# Substitutions in a nanobody directed at a YdhG-like protein

A surface rich in charged side chains is difficult to bind, because each charge taken out of water needs a suitable partner. The site considered here, on a YdhG-like domain-containing protein from Alphaproteobacteria, posed this problem with a mixture of acids, arginines and a few nonpolar groups spread over helices and loops.

Target sequence: MSNESPFAILSGLLRPYAPQMTVKADTGETYLLEEERSEPKPQMFGKAQIGKRYTSLHLMGVYCRPELLDGMSDALRKRMQGKSCFNFTKAEQIPRAELERLIRRCYESL

Starting nanobody (VHH) sequence: QVQLVESGGGLVRTGGSLRLSCAASGSISRRLTFKWYRQAPGLQREWIATILNKRVIMYASSVEGRFTGSRENEETVYLYLNNLEPEDTAVYYCEVRRFGSDDSYWGQGTQVTVSS

All structures and binding outcomes were computed, and none was measured. Residues are numbered sequentially along each chain, without an antibody numbering scheme. Every substitution was made in the binder, and each variant was derived from and compared with the best design so far, termed the template.

## 1. R55K/M58F

In the binder's second complementarity-determining region (CDR2), Arg55 lay against target Glu108 and hydrogen-bonded to its backbone, while Met58 rested on target Leu68 and Arg105. Following R55K/M58F, predicted affinity increased, and the variant became the template.

Lys55 only grazed Glu108, whereas Phe58 kept both methionine contacts and added target Asp70. Binder Lys35 also settled against Asp70, and binder Leu52 against target Ser109. The aromatic ring may have covered its patch better, although this variant alone could not separate the substitutions.

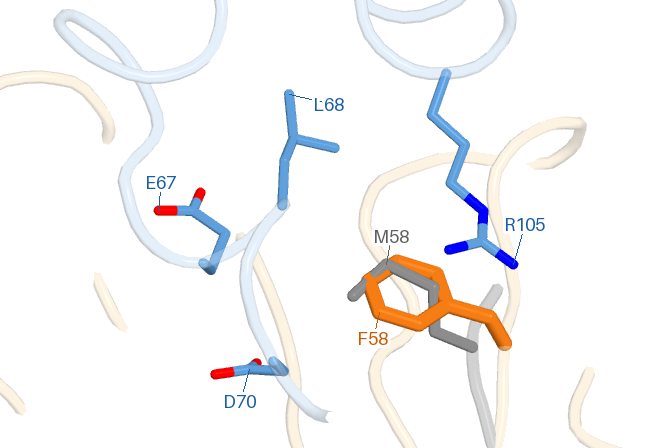
M58F is shown with the old side chain in gray, the new one in orange, and target Glu67, Leu68, Asp70 and Arg105 in blue. Each close-up shows one of several predicted models, with close polar atoms joined by dashes; only those that persist from model to model count as bonds in the text.

## 2. L52V

Leu52 of CDR2 touched target Arg65, Glu67, Leu68 and Ser109. The predicted effect of L52V was to strengthen binding, and it was carried forward.

Val52 retained only Arg65, and binder Lys35 lost its packing against target Asp70. These losses did not explain the gain, though a compact, β-branched side chain may have fitted more easily.

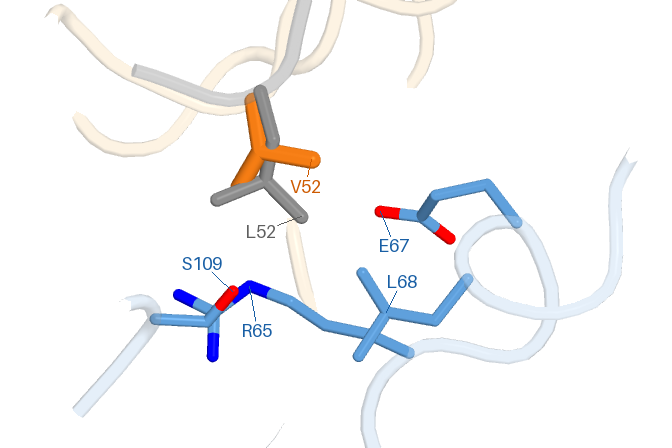
L52V is shown beside target Arg65, Glu67, Leu68 and Ser109.

## 3. V52L/D103E

Binder Val52 touched target Arg65, while Asp103 of CDR3 had no stable target contact. The modelled interaction between the target and the V52L/D103E variant suffered, so the template was kept.

Leu52 recovered its earlier contacts, and Glu103 found no partner. Given the preceding variant, leucine was the likelier cause, which suggested that touching more of the target need not mean fitting it better.

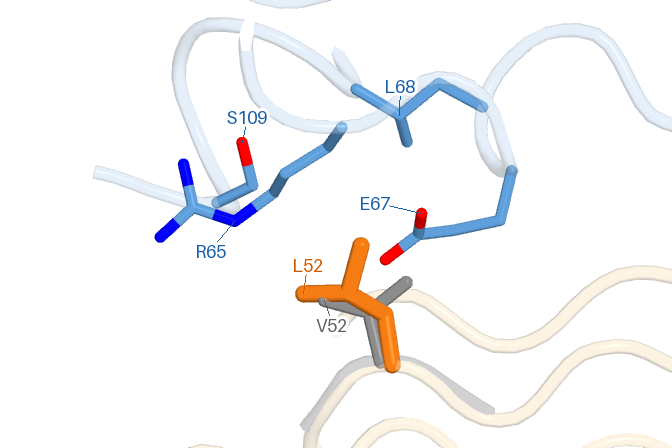
V52L is shown with target Arg65, Glu67, Leu68 and Ser109.

## 4. F58M

Phe58 of CDR2 lay across target Leu68, Asp70 and Arg105. With F58M, the binder was predicted to bind less tightly, and phenylalanine was retained.

Met58 reached the same residues, so the difference probably lay in how a broad, rigid ring packed compared with a flexible chain. This single reversion supported a contribution from Phe58 to the gain in variant 1.

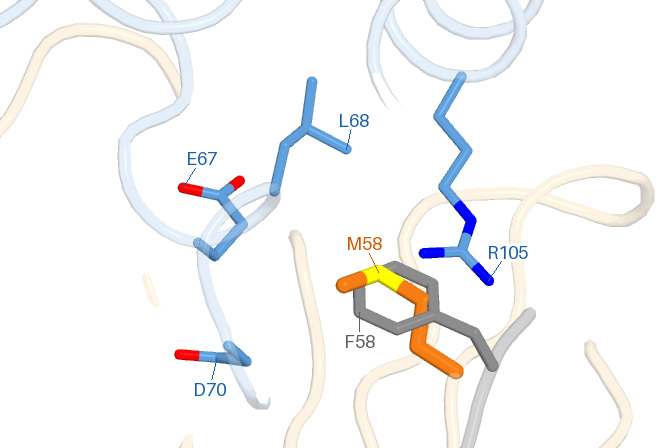
F58M is shown against target Glu67, Leu68, Asp70 and Arg105.

## 5. K35Q

Lys35 of CDR1 formed a salt bridge with target Asp70. Following K35Q, predicted affinity fell sharply, and the substitution was discarded.

The variant could not be placed reliably on the target. Glutamine is shorter than lysine and uncharged, so the lost salt bridge had probably served as an anchor.

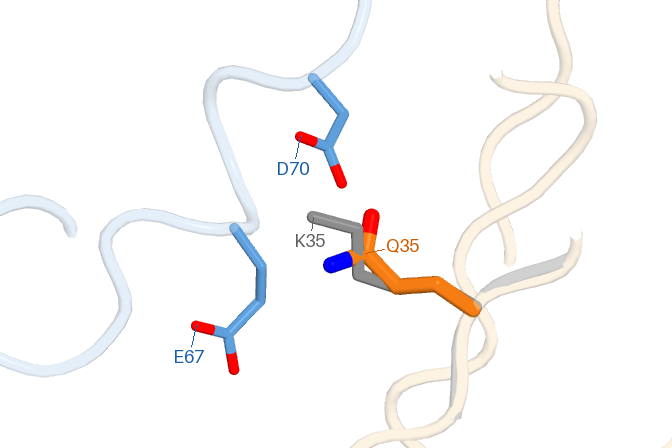
K35Q is superimposed on the template's pose near target Glu67 and Asp70.

## 6. T50E

Thr50 of CDR2 contacted target Glu67 and hydrogen-bonded to target Asp70. The computed effect of T50E was to weaken binding greatly, and threonine stayed.

No dependable binding geometry emerged. A larger, negatively charged side chain beside two target acids would be expected to cause crowding and repulsion, while also removing a hydrogen-bond donor.

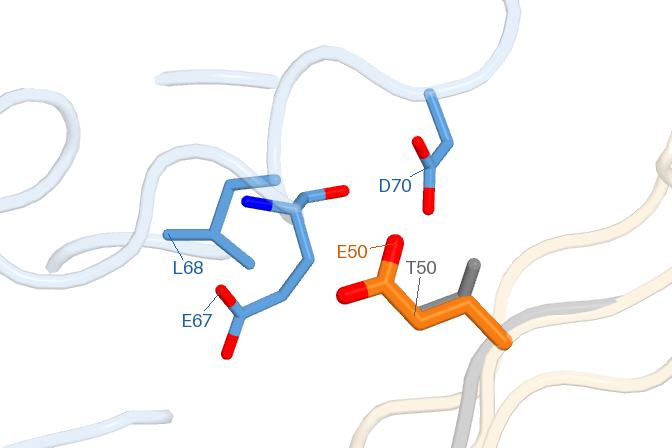
T50E is superimposed on the template's pose beside target Glu67, Leu68 and Asp70.

## 7. D102S/S104G

Neither Asp102 nor Ser104 of CDR3 touched the target consistently. The predicted interaction with the D102S/S104G variant was essentially unaffected, and the template stood.

Both new residues also lacked steady contacts, which probably accounted for the tolerance. Binder Thr33 gained a hydrogen bond to target Arg65 without evident benefit.

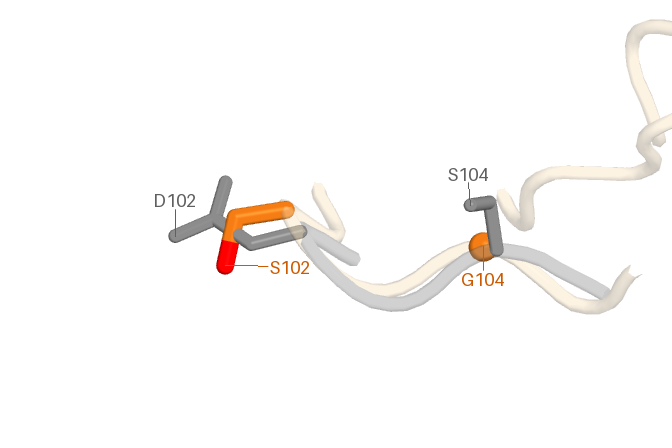
D102S/S104G is shown with no target residue near enough to draw.

## 8. T33S

Thr33 of CDR1 lay against target Glu67 and hydrogen-bonded to it. With T33S, the binder was predicted to bind about as tightly, and the substitution was not adopted.

Ser33 preserved both interactions, and a backbone hydrogen bond appeared between binder Gly100 and target Cys64. Threonine's methyl group seemed dispensable.

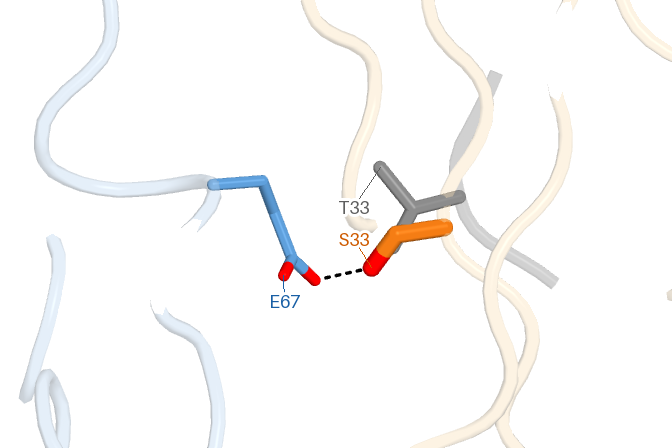
T33S is shown next to target Glu67.

## 9. T33V

T33V replaced the hydroxyl of binder Thr33, a hydrogen-bonding partner of target Glu67, with a methyl group. Predicted affinity decreased relative to the template, which was retained.

Val33 still touched Glu67 but made no hydrogen bond. Binder Arg97 gained packing against that glutamate, while binder Thr50 lost it. Because serine was tolerated and valine, similar to threonine in shape, was less suitable, the hydroxyl appeared to be the useful feature.

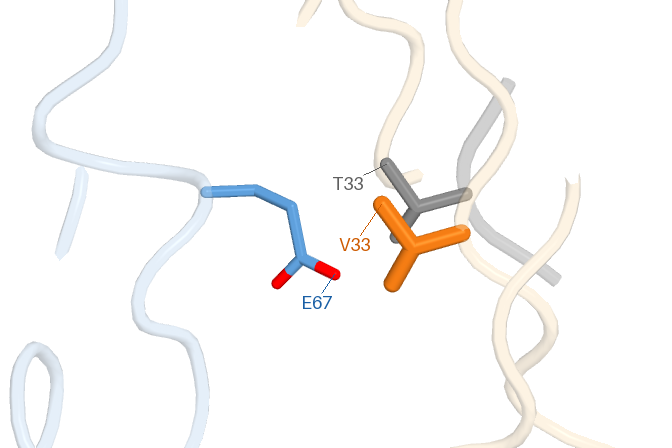
T33V is shown next to target Glu67.

## 10. F58Y/R97A

Binder Phe58 covered target Leu68, Asp70 and Arg105, and Arg97 of CDR3 formed a salt bridge with target Glu67. F58Y/R97A greatly weakened predicted binding and was set aside.

The binder adopted a different pose, with Tyr58 against target Cys64 and Arg65, and Ala97 meeting target Tyr63 through packing and a backbone hydrogen bond. The added hydroxyl, the lost arginine or both may have disfavored the original arrangement.

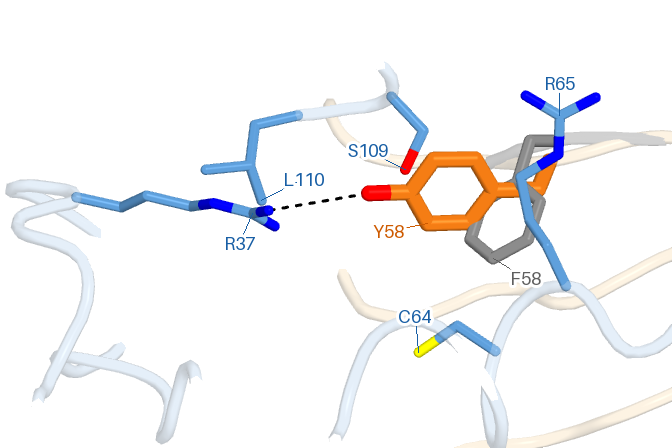
F58Y is shown with the template overlaid on the new pose, near target Arg37, Cys64, Arg65, Ser109 and Leu110.

## 11. R98I/S104G

Arg98 and Ser104 of CDR3 had no persistent target partners. The modelled interaction with the R98I/S104G variant was largely unaffected, and the template remained.

Neither replacement engaged the target. Binder Lys35 gained packing against target Glu67, while binder Arg97 lost its salt bridge to it, suggesting that this bridge was dispensable or could be compensated.

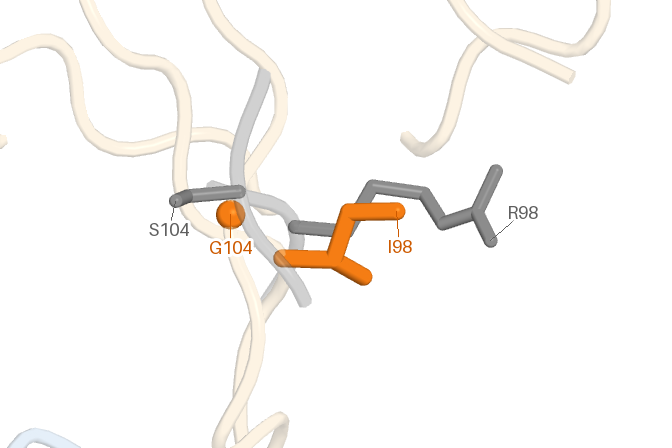
R98I/S104G is shown with no target residue within drawing range.

## 12. V52L/F58L

In CDR2, Val52 touched target Arg65, and Phe58 touched target Leu68, Asp70 and Arg105. With V52L/F58L, the binder was predicted to bind far less tightly, and neither substitution was kept.

Leu52 regained its wider contacts, and Leu58 retained the ring's partners. Binder Lys55 packed against target Glu108, but binder Arg97 lost its salt bridge. Removing the ring plausibly compounded the cost of Leu52.

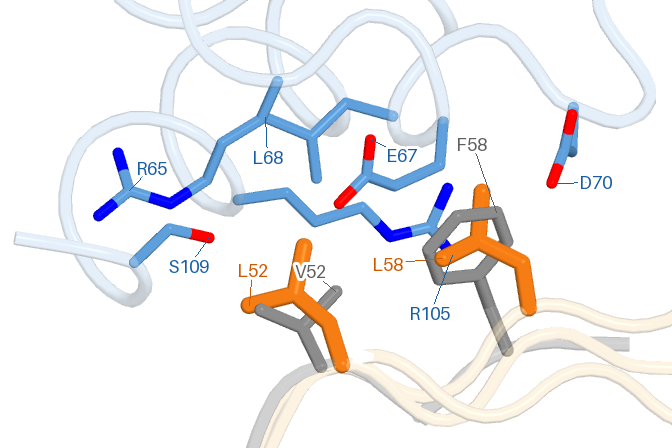
V52L/F58L is shown with target Arg65, Glu67, Leu68, Asp70, Arg105 and Ser109.

## 13. K54N/D102N

Lys54 of CDR2 and Asp102 of CDR3 made no lasting target contact. Following K54N/D102N, predicted affinity was roughly maintained, and the template was unchanged.

Neither asparagine found a partner, although binder Lys55 came to rest on target Glu108. The two removed charges apparently mattered little, at least as a pair.

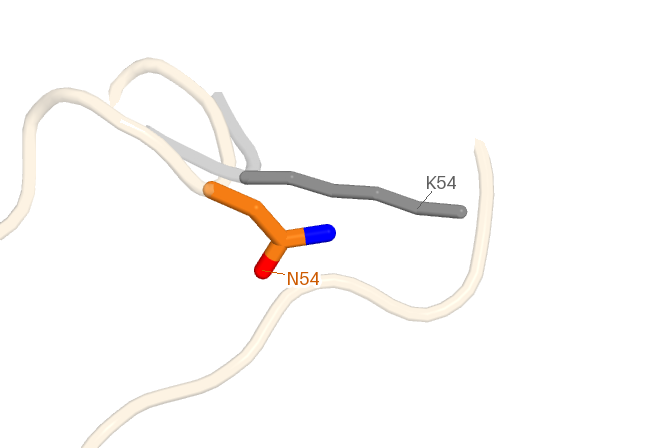
K54N is shown with no target residue close enough to include.

## 14. L32N/R98I

Leu32 of CDR1 and Arg98 of CDR3 both lacked stable target contacts. The predicted effect of L32N/R98I was to strengthen binding, and this variant became the template.

Neither new residue contacted the target steadily, but target Arg65 gained hydrogen bonds from binder Thr33 and, through a backbone interaction, binder Arg31. An indirect adjustment of CDR1 was therefore plausible. R98I had brought no gain in variant 11, which pointed toward Asn32 or the combination, but L32N was never tested alone.

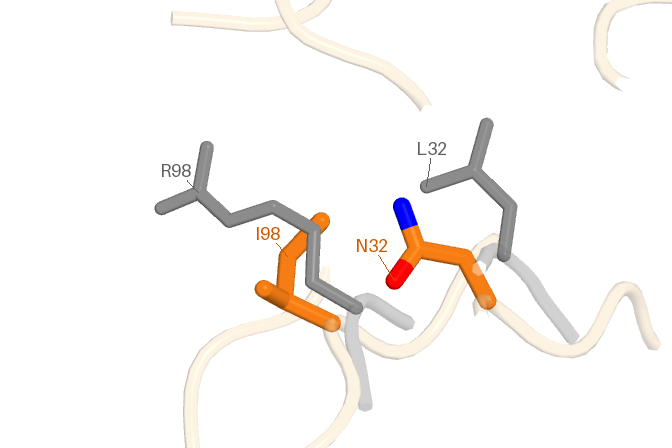
L32N/R98I is shown with no target residue near enough to draw.

## 15. V52L/N53T

In CDR2, Val52 rested on target Arg65, and Asn53 hydrogen-bonded to the backbone of target Glu108. The predicted interaction with the V52L/N53T variant suffered severely, and the template was kept.

Leu52 touched target Arg65 and Leu68, while Thr53 had no steady partner. Binder Thr33 lost its bond to Arg65, and binder Thr50 and Phe99 lost packing against target Glu67 and Cys64, respectively. Threonine may have been too short to reach the target backbone, adding to the cost of leucine.

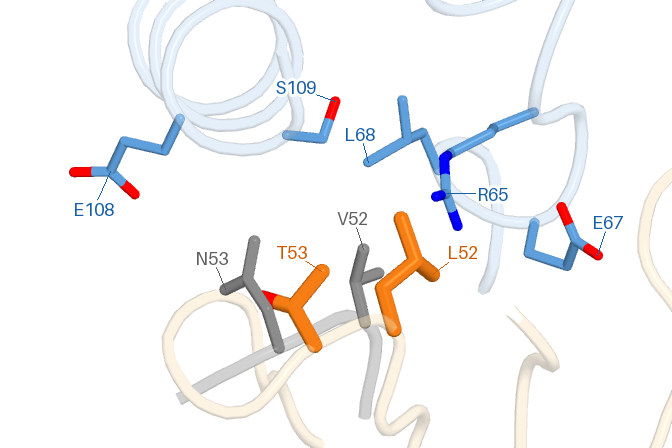
V52L/N53T is shown with target Arg65, Glu67, Leu68, Glu108 and Ser109.

## 16. V56W/F99D

Val56 of CDR2 lay against target Arg105 and Glu108, and Phe99 of CDR3 against target Cys64 and Arg65. With V56W/F99D, the binder was expected to bind much less tightly, and the variant was dropped.

No reliable pose was obtained. Tryptophan may have been too bulky, and aspartate put a charge in place of a packing surface, but their effects could not be separated.

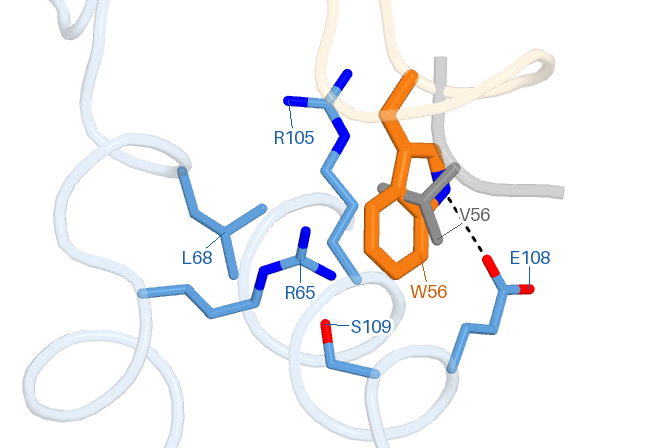
V56W is shown with target Arg65, Leu68, Arg105, Glu108 and Ser109.

## 17. V52L/F58M

V52L/F58M reverted binder Val52, which touched target Arg65, and binder Phe58, which covered target Leu68, Asp70 and Arg105. Predicted affinity decreased steeply, so the template stood.

Leu52 contacted target Arg65, Leu68 and Ser109, Met58 kept the ring's partners, and binder Arg97 lost its salt bridge. The decline exceeded those of variants 3 and 4, consistent with accumulating penalties.

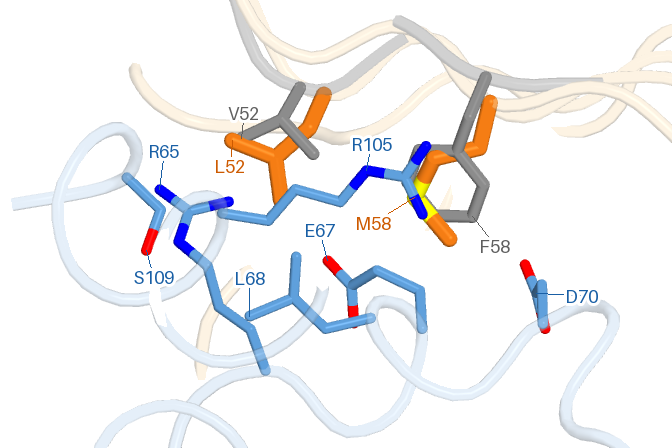
V52L/F58M is shown with target Arg65, Glu67, Leu68, Asp70, Arg105 and Ser109.

## 18. V52A/R97K

Binder Val52 contacted target Arg65, while binder Arg97 lay on target Pro66 and paired with target Glu67. V52A/R97K weakened predicted binding and was not carried forward.

Ala52 only brushed target Leu68, Lys97 made no steady contact, and binder Thr50 lost its packing against Glu67. Alanine may have been too small, or lysine a poor stand-in for the planar guanidinium group; neither substitution was isolated.

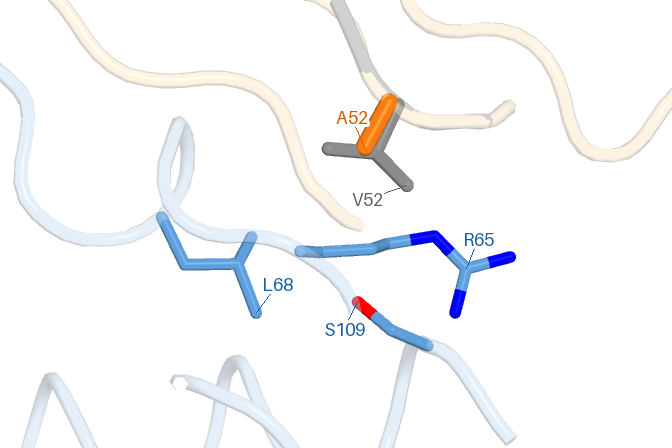
V52A is shown beside target Arg65, Leu68 and Ser109.

## The final design and the preferences of the site

The best design was variant 14, which carried L32N/L52V/R55K/M58F/R98I. It was predicted to bind far more strongly than the starting nanobody, through a confidently modelled interface.

Final sequence: QVQLVESGGGLVRTGGSLRLSCAASGSISRRNTFKWYRQAPGLQREWIATIVNKKVIFYASSVEGRFTGSRENEETVYLYLNNLEPEDTAVYYCEVRIFGSDDSYWGQGTQVTVSS

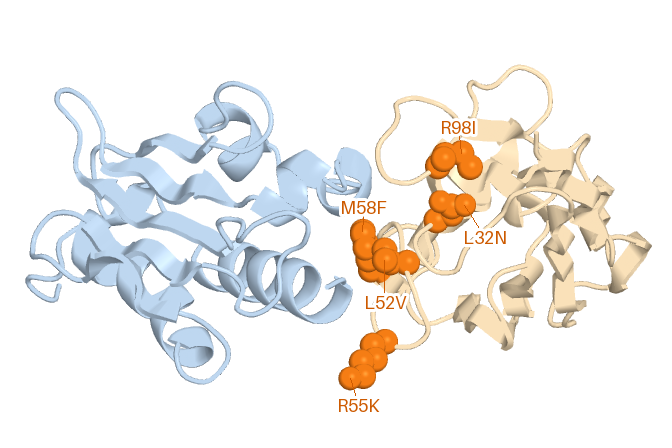
The final complex is shown with the target in pale blue, the binder in pale orange and the side chains that differ from the start as orange spheres.

The predictions favored a binder that met the target's acids with positive charge and small hydrogen-bond donors. Target Asp70 was held by binder Lys35, Thr50 and framework Trp47, while target Glu67 was best served by a hydroxyl at binder position 33. Binder Arg97 also paired with Glu67, and binder Asn53 bonded to the backbone of target Glu108, although support for keeping these two came only from double substitutions.

Around this polar center, the favored binder packed with phenylalanine at 58 and compact valine at 52, retained Val56 and Phe99, and carried Asn32 with Ile98 outside the direct contacts. The predictions argued against neutralizing position 35, placing an acid at 50, removing the hydroxyl at 33, lengthening 52 to leucine or exchanging the ring at 58 for a flexible chain.